The target, an HxlR family transcriptional regulator from a Lokiarchaeota archaeon: MVQTPSQAKKRDQPQDTSQETPLHWHCVKHSNAATCDSDCSFHELLGLFSKTHALPIVRQLLLTEKLRFNELLEKVGGSPKTLTSRLRDLEQFGLITRAVFNEVPIRVEYSLTTPGKELEDLFERMAIWIRKWRTKSSQ

The starting design, a 72-residue minibinder: PEEEEEEEEEELREMIKELAEDLIKILEKQGKSYEEMVEILVDFFSEILKDYSKDLIRKVLEELVREYLRRQ

In silico complex, binder last:
């Protein structure tokens, strides 16, 4: 019997990284490195999102929980080669996952991982930000 | 002539190689045989690649599956 309560953990706050150091979008932490760009996860994300189709794929998967390869090709465009490369990049980064179902013809589906779904909050904040900038009495 | 067909074959191969290899890996883990992999992949890519003949798609996929299995 080990239900001693109780211990609200000594670390009551959620996580020791929650307020530790926000990632600076300009990444100034590598003062002795030639560039922080090579080691910065934010830079890696920007690089990924700058590739053709990367952001559109994520957006489509936020709008539709699961999409087949053919549906992504139709909605996003491009060639099978380019789409496959981008899907692989997103999968390797950990933002999407692939499922294969034995049907006729075989169905290949893509969906966001838990980290990938968390991008929705970021997109919402960007949408709010751009709405404020664009919906004020324009000049 | 034969050069035009070889160019089309190589173009198709480059277009589908990455996706095909990803799927071959999955199908192998599911215990599919060579013949099963080829048929499954031909059905899949024929739906996507309407500009290419099914015979050419099959030829390229047979090569890709054989190459993958040799590396195993």
């Amino acid at each position: 019997m080990v239900q001693t309560p109780s211990q609200a953990k000594k670390r009551d706050q959620p996580q020791d990284t929650s307020q530790e150091t926000p990632l600076h979008w300009h990444c100034v932490k590598h003062s002795n490195a030639a560039t922080c760009d090579s080691d910065c996860s934010f830079h890696e994300l920007l690089g990924l999102f700058s590739k053709t189709h990367a952001l559109p794929i994520v957006r489509q998967l936020l709008l539709t929980e699961k999409l087949r390869f053919n549906e992504l090709l139709e909605k996003v465009g491009g060639s099978p080669k380019t789409l496959t490369s981008r899907l692989r990049d997103l999968e390797q980064f950990g933002l999407i996952t692939r499922a294969v179902f034995n049907e006729v013809p075989i169905r290949v589906e893509y969906s966001l991982t838990t980290p990938g779904k968390e991008l929705e909050d970021l997109f919402e904040r960007m949408a709010i930000w751009i709405r404020k900038w664009r919906t004020k009495s324009s000049q | 002539p034969e050069e035009e067909e070889e160019e089309e074959e190589e173009e198709l191969r480059e277009m589908i190689k990455e996706l095909a290899e990803d799927l071959i890996k999955i199908l192998e883990k599911q215990g599919k045989s060579y013949e099963e992999m080829v048929e499954i992949l031909v059905d899949f890519f024929s739906e996507i690649l309407k500009d290419y003949s099914k015979d050419l798609i099959r030829k390229v996929l047979e090569e890709l599956v054989r190459e993958y299995l040799r590396r195993q």

The site spans target helices (F69, N70, P80, K81, T84, R88), strands (R98, V100, V108, Y110) and loops (N102, I106). Helix 1 of the binder sets D22 against the target's R88 and R98, while helix 2 covers the target's hydrophobic F69, I106 and V108. Every structure and binding outcome here is a computer prediction, with nothing measured.

How does the Q30E/F44L variant bind compared with the starting design?

Prediction: More weakly, so both substitutions are dropped. Binder Q30 hydrogen-bonds to target N102, and binder F44 rests on target F69, I106 and V108. The variant cannot be placed reliably. Leucine may cover that patch less well, but either substitution could be responsible.

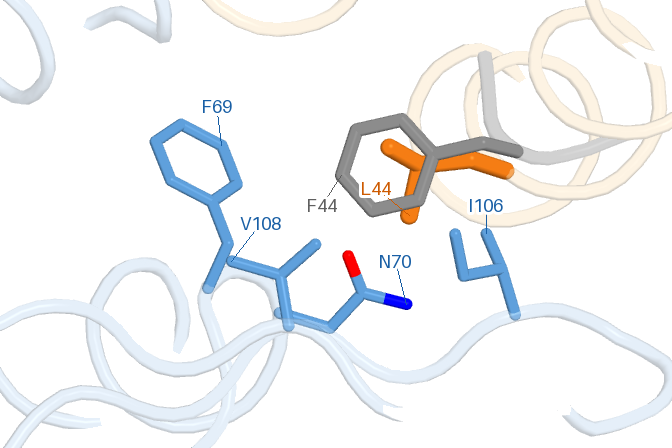
F44L beside target F69, N70, I106 and V108, with the old side chain gray, the new one orange and target residues blue. The close-ups each come from a single predicted structure, whose polar contacts are dashed; some don't hold up in repeat predictions, and the text doesn't count them.

Does I48M/L61A make the association less stable?

Prediction: No, it becomes more stable, and this is now the running best. Binder I48 touches target F69 and N70; the longer, flexible methionine also reaches L73 and P80. That suggests a cause, though L61A, which has no lasting target contact, may contribute.

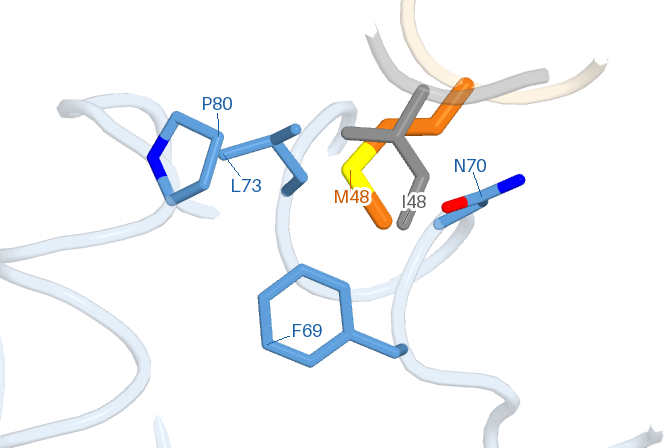
I48M with target F69, N70, L73 and P80.

What is the call on L19P: keep, cut or indifferent?

Prediction: Cut; binding worsens greatly. Binder L19 lies against target F69 and T84, whereas the variant finds no dependable binding position. Proline shortens the side chain and removes a backbone hydrogen-bond donor, which helix 1 may tolerate poorly in this sequence.

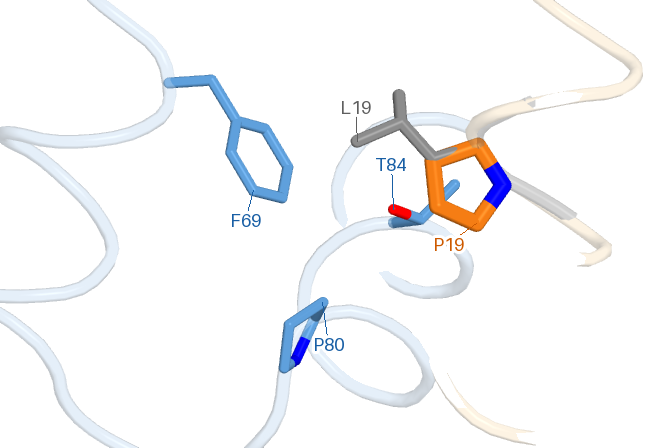
L19P laid onto the earlier design's pose, with target F69, P80 and T84.

How does the Q30D variant compare with the running best?

Prediction: It binds more tightly and takes over. Binder Q30 now only grazes target N102, while the shorter aspartate hydrogen-bonds to it. The binder also shifts: its E11 and M15 settle against target K81, and its E18 loses hydrogen bonds to target S85 and R88. The gain may reflect both the bond and the repositioning.

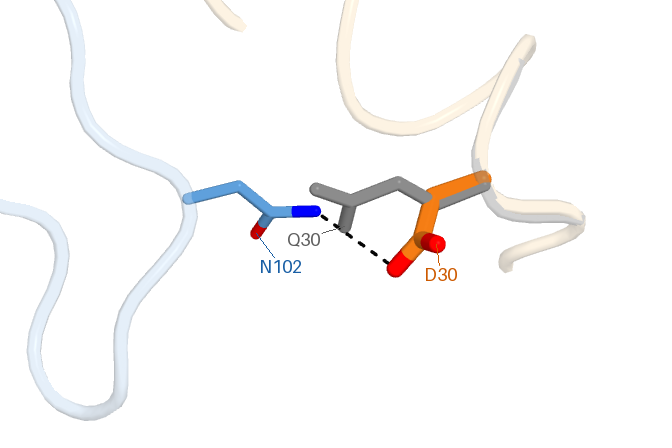
Q30D near target N102, with the old binder laid onto the new pose.

Does D22E/D30N destabilize the complex?

Prediction: Yes, severely, and the pair is discarded. Binder D22 forms a salt bridge with target R98, and binder D30 bonds to target N102; the variant yields no trustworthy arrangement. Lengthening one acid or neutralizing the other could upset these pairings.

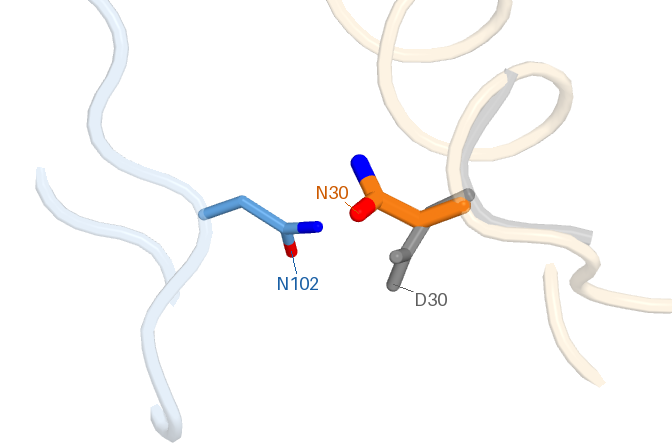
D30N laid onto the earlier design's pose, beside target N102.

Keep, cut or indifferent for E14V/L19I/I26T/L49M?

Prediction: Indifferent; binding is about level, so the running best stays. Binder V14 gains a backbone hydrogen bond to target R88, while residue 19 keeps target R98 but loses V108. Binder residues 26 and 49 retain their partners. Gains and losses may cancel.

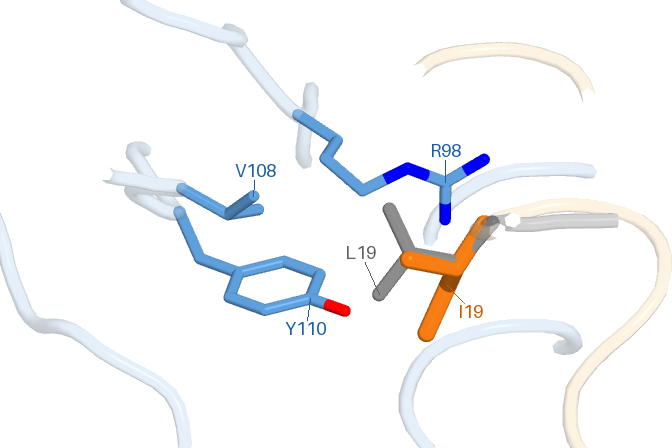
L19I with target R98, V108 and Y110.

How does binding change with L23I?

Prediction: It tightens, giving a new running best. Binder L23 contacts target V100 and I106, isoleucine only I106, and some contacts elsewhere disappear. The contacts do not explain the improvement.

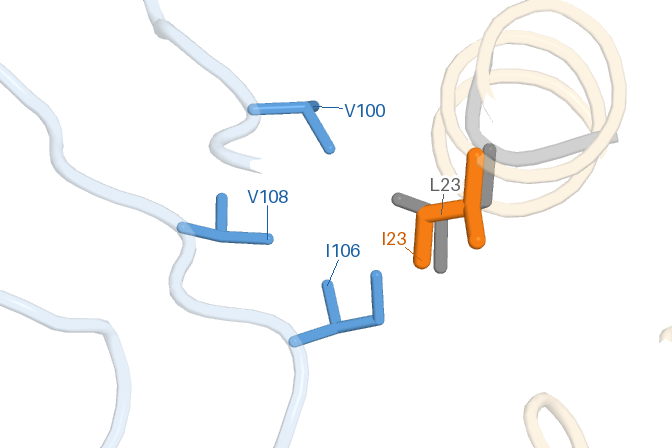
L23I with target V100, I106 and V108.

Is the association less stable with I23A?

Prediction: Yes, far less, so isoleucine stays. Binder I23 presses on target I106, whereas alanine scarcely reaches V100 or I106. A lone methyl group is probably too small to fill this hydrophobic space.

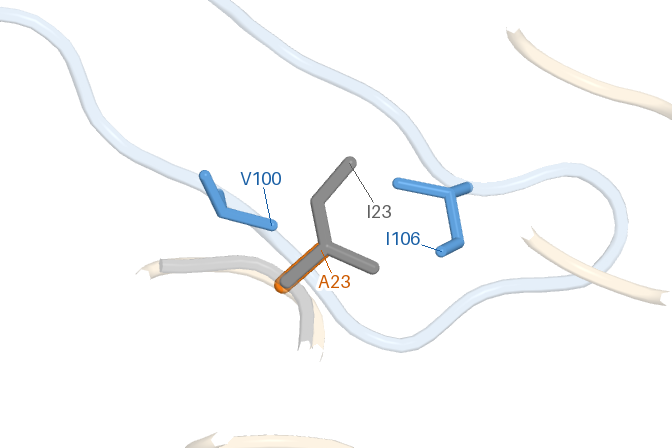
I23A with target V100 and I106.

What is the verdict on E18D/L19P/I26V/E47D?

Prediction: Keep; binding improves, and all four carry forward. Binder D18 preserves the salt bridge to target R88 but gives up a backbone hydrogen bond to R98. Binder P19 keeps target R98 and loses V108, while residues 26 and 47 hold their contacts. Elsewhere, binder M15 gains target P80, and binder I23 gains target V100.

No single substitution can take the credit. Notice that L19P alone is predicted to be very damaging in the earlier design: its cost apparently depends on the neighboring residues and how the binder sits.

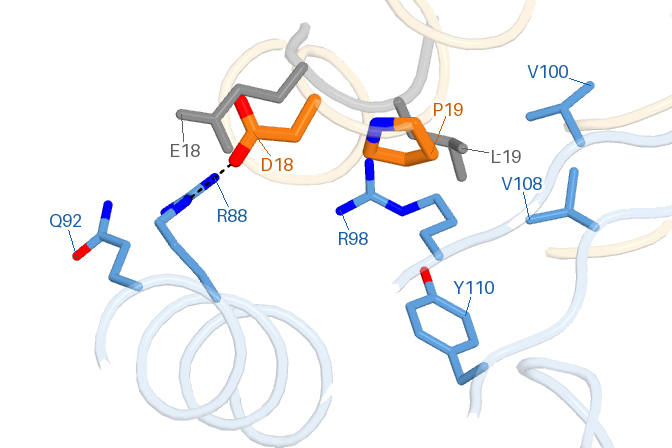
L19P and E18D with target R88, Q92, R98, V100, V108 and Y110.

How well does the E11D/P19E variant bind?

Prediction: About as well as the running best, which stands. Binder residue 11 trades packing for a salt bridge with target K81, and residue 19 keeps target R98 while adding V108 and a hydrogen bond to Y110. The cost of stripping water from these acids may offset the new contacts.

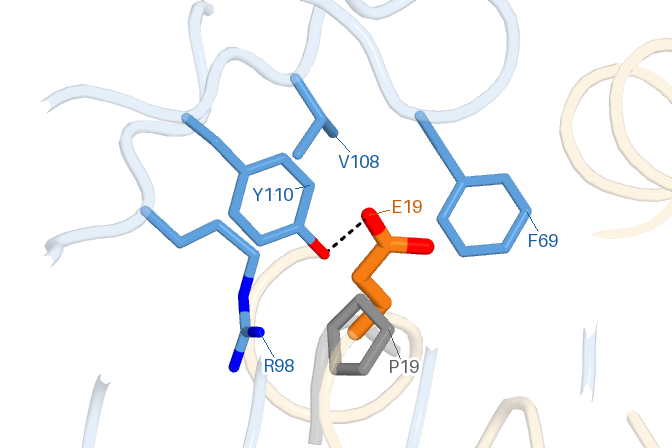
P19E with target F69, R98, V108 and Y110.

Does D30Y loosen the association?

Prediction: Yes, so aspartate remains. The binder's tyrosine leans on target N102 without the hydrogen bond that D30 makes, suggesting that bulk is a poor replacement for this polar pairing.

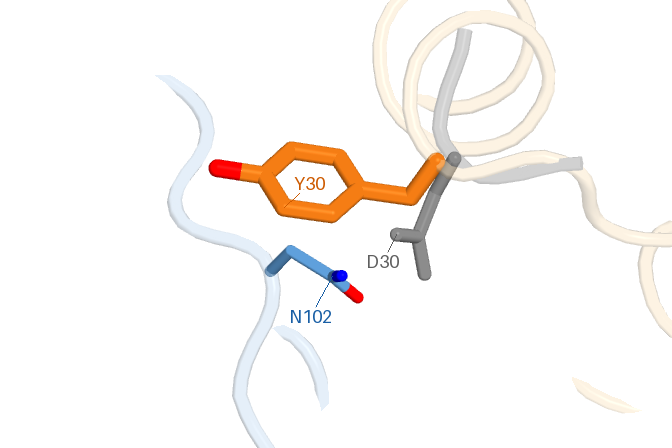
D30Y beside target N102.

Is Y68F one to keep, one to cut, or neither?

Prediction: Neither; binding is essentially flat, and tyrosine stays. Binder residue 68, in helix 3, has no persistent target contact with or without its hydroxyl.

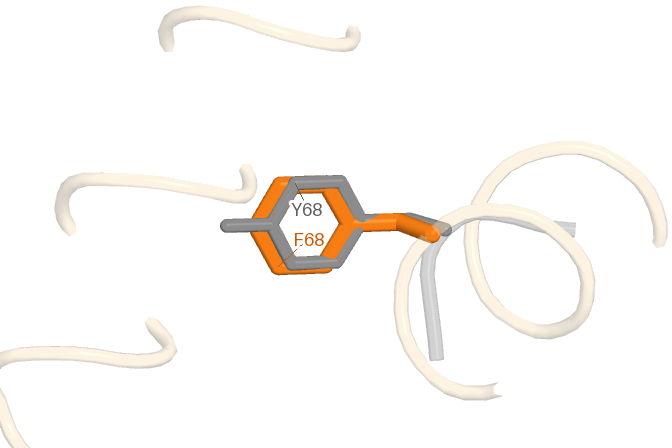
Y68F, with no target residue close enough to draw.

How does the I16M variant fare against the running best?

Prediction: It binds more tightly and is adopted. Neither side chain at this helix 1 position steadily touches the target, but binder E14 gains a salt bridge to target R88. The effect is presumably indirect, perhaps through packing within the binder.

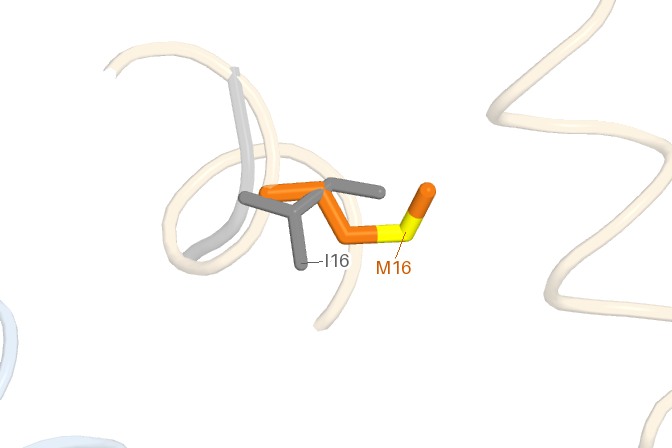
I16M, with no target residue near enough to show.

Does L27V cost the complex any stability?

Prediction: No, stability is about the same, and leucine is retained. Both binder side chains merely brush target N102 and I106, so shortening probably sacrifices little.

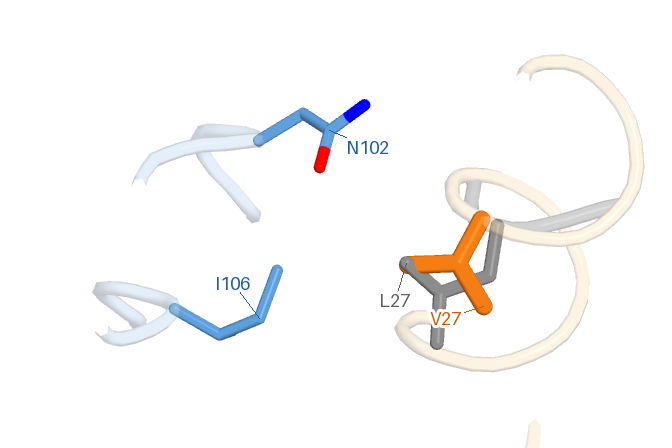
L27V with target N102 and I106.

Keep, cut or indifferent for E14I?

Prediction: Indifferent; binding hardly moves, and glutamate stays. Binder residue 14 loses its salt bridge to target R88 but keeps the backbone hydrogen bond. The bridge therefore seems dispensable, which cautions against crediting it for the predicted gain from I16M.

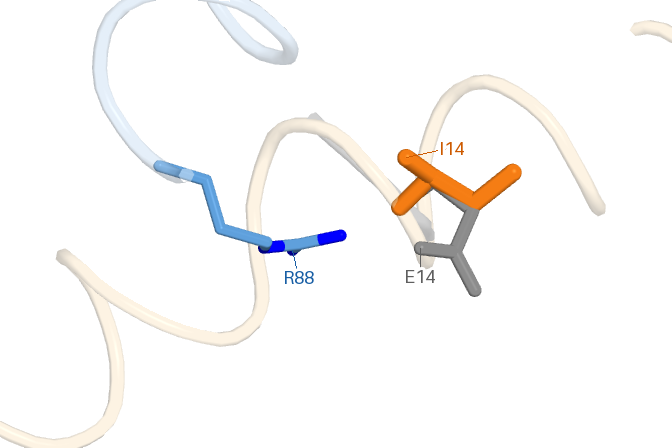
E14I beside target R88.

How does the P19D/M48E variant bind relative to the running best?

Prediction: More weakly, and it is set aside. Binder D19 replaces packing on target R98 with a salt bridge and hydrogen-bonds to target Y110. Binder residue 48 still meets target F69, but now carries a charge. An acid against that aromatic ring is a plausible penalty, though the two substitutions are not tested apart.

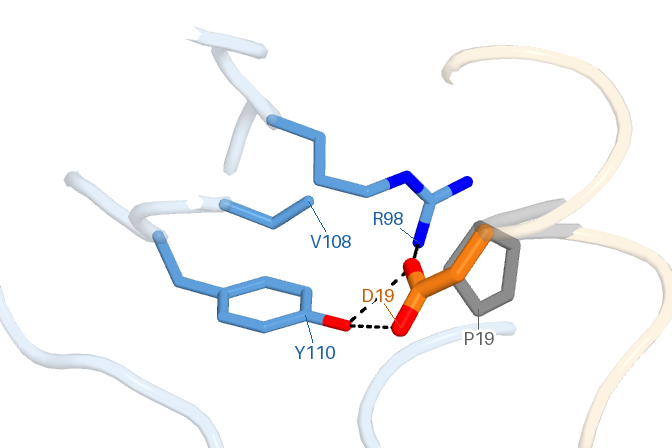
P19D with target R98, V108 and Y110.

Does D47N weaken the association?

Prediction: No, it is roughly unchanged, and aspartate is kept. Either binder residue makes a backbone hydrogen bond with target N70, so the charge appears to matter little.

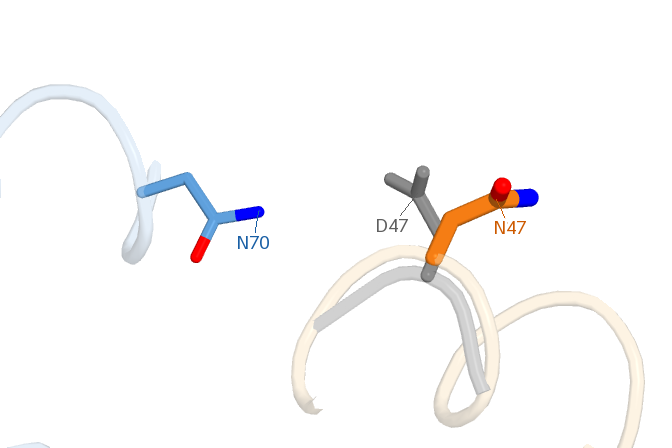
D47N beside target N70.

The overall best carries I16M/E18D/L19P/L23I/I26V/Q30D/E47D/I48M/L61A. Its interface is modelled with confidence, and it is predicted to bind far better than the starting design.

Its sequence: PEEEEEEEEEELREMMKDPAEDIIKVLEKDGKSYEEMVEILVDFFSDMLKDYSKDLIRKVAEELVREYLRRQ

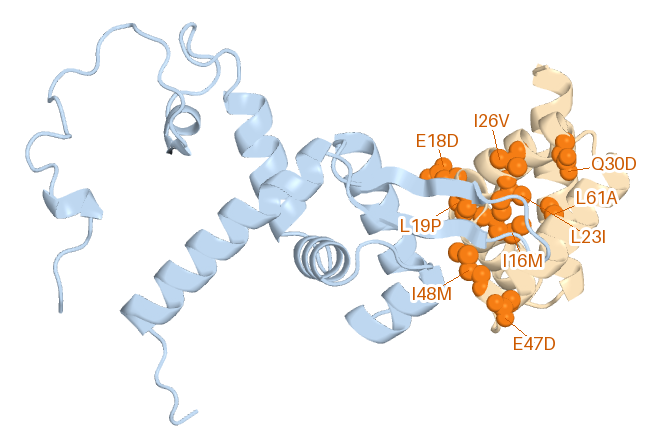
The whole final complex, with the target pale blue, the binder pale orange and side chains that differ from the start as orange spheres.

So what does this target want from a binder? The predictions favor hydrophobic cover for target V100, I106 and V108, supplied by binder I23, V26, I40 and F44. At position 23, isoleucine does better than leucine and far better than alanine. Binder M48 extends the cover to target F69, and binder M15 to target P80, K81 and T84, while methionine at binder position 16 seems to help indirectly.

They also favor acids facing the target's basic and polar groups: binder E11, D18 and D22 pair with target K81, R88 and R98, respectively, and a short aspartate at binder position 30 hydrogen-bonds to target N102. Extra salt bridges bring no dependable predicted gain, and binder positions 14, 27, 47 and 68 tolerate the replacements tried.

The predictions argue against alanine at binder position 23 and tyrosine at 30. Less certainly, since these come in pairs, they discourage shrinking F44, charging position 48, lengthening D22, or placing glutamate or asparagine at 30. Proline at 19 appears acceptable only in suitable surroundings.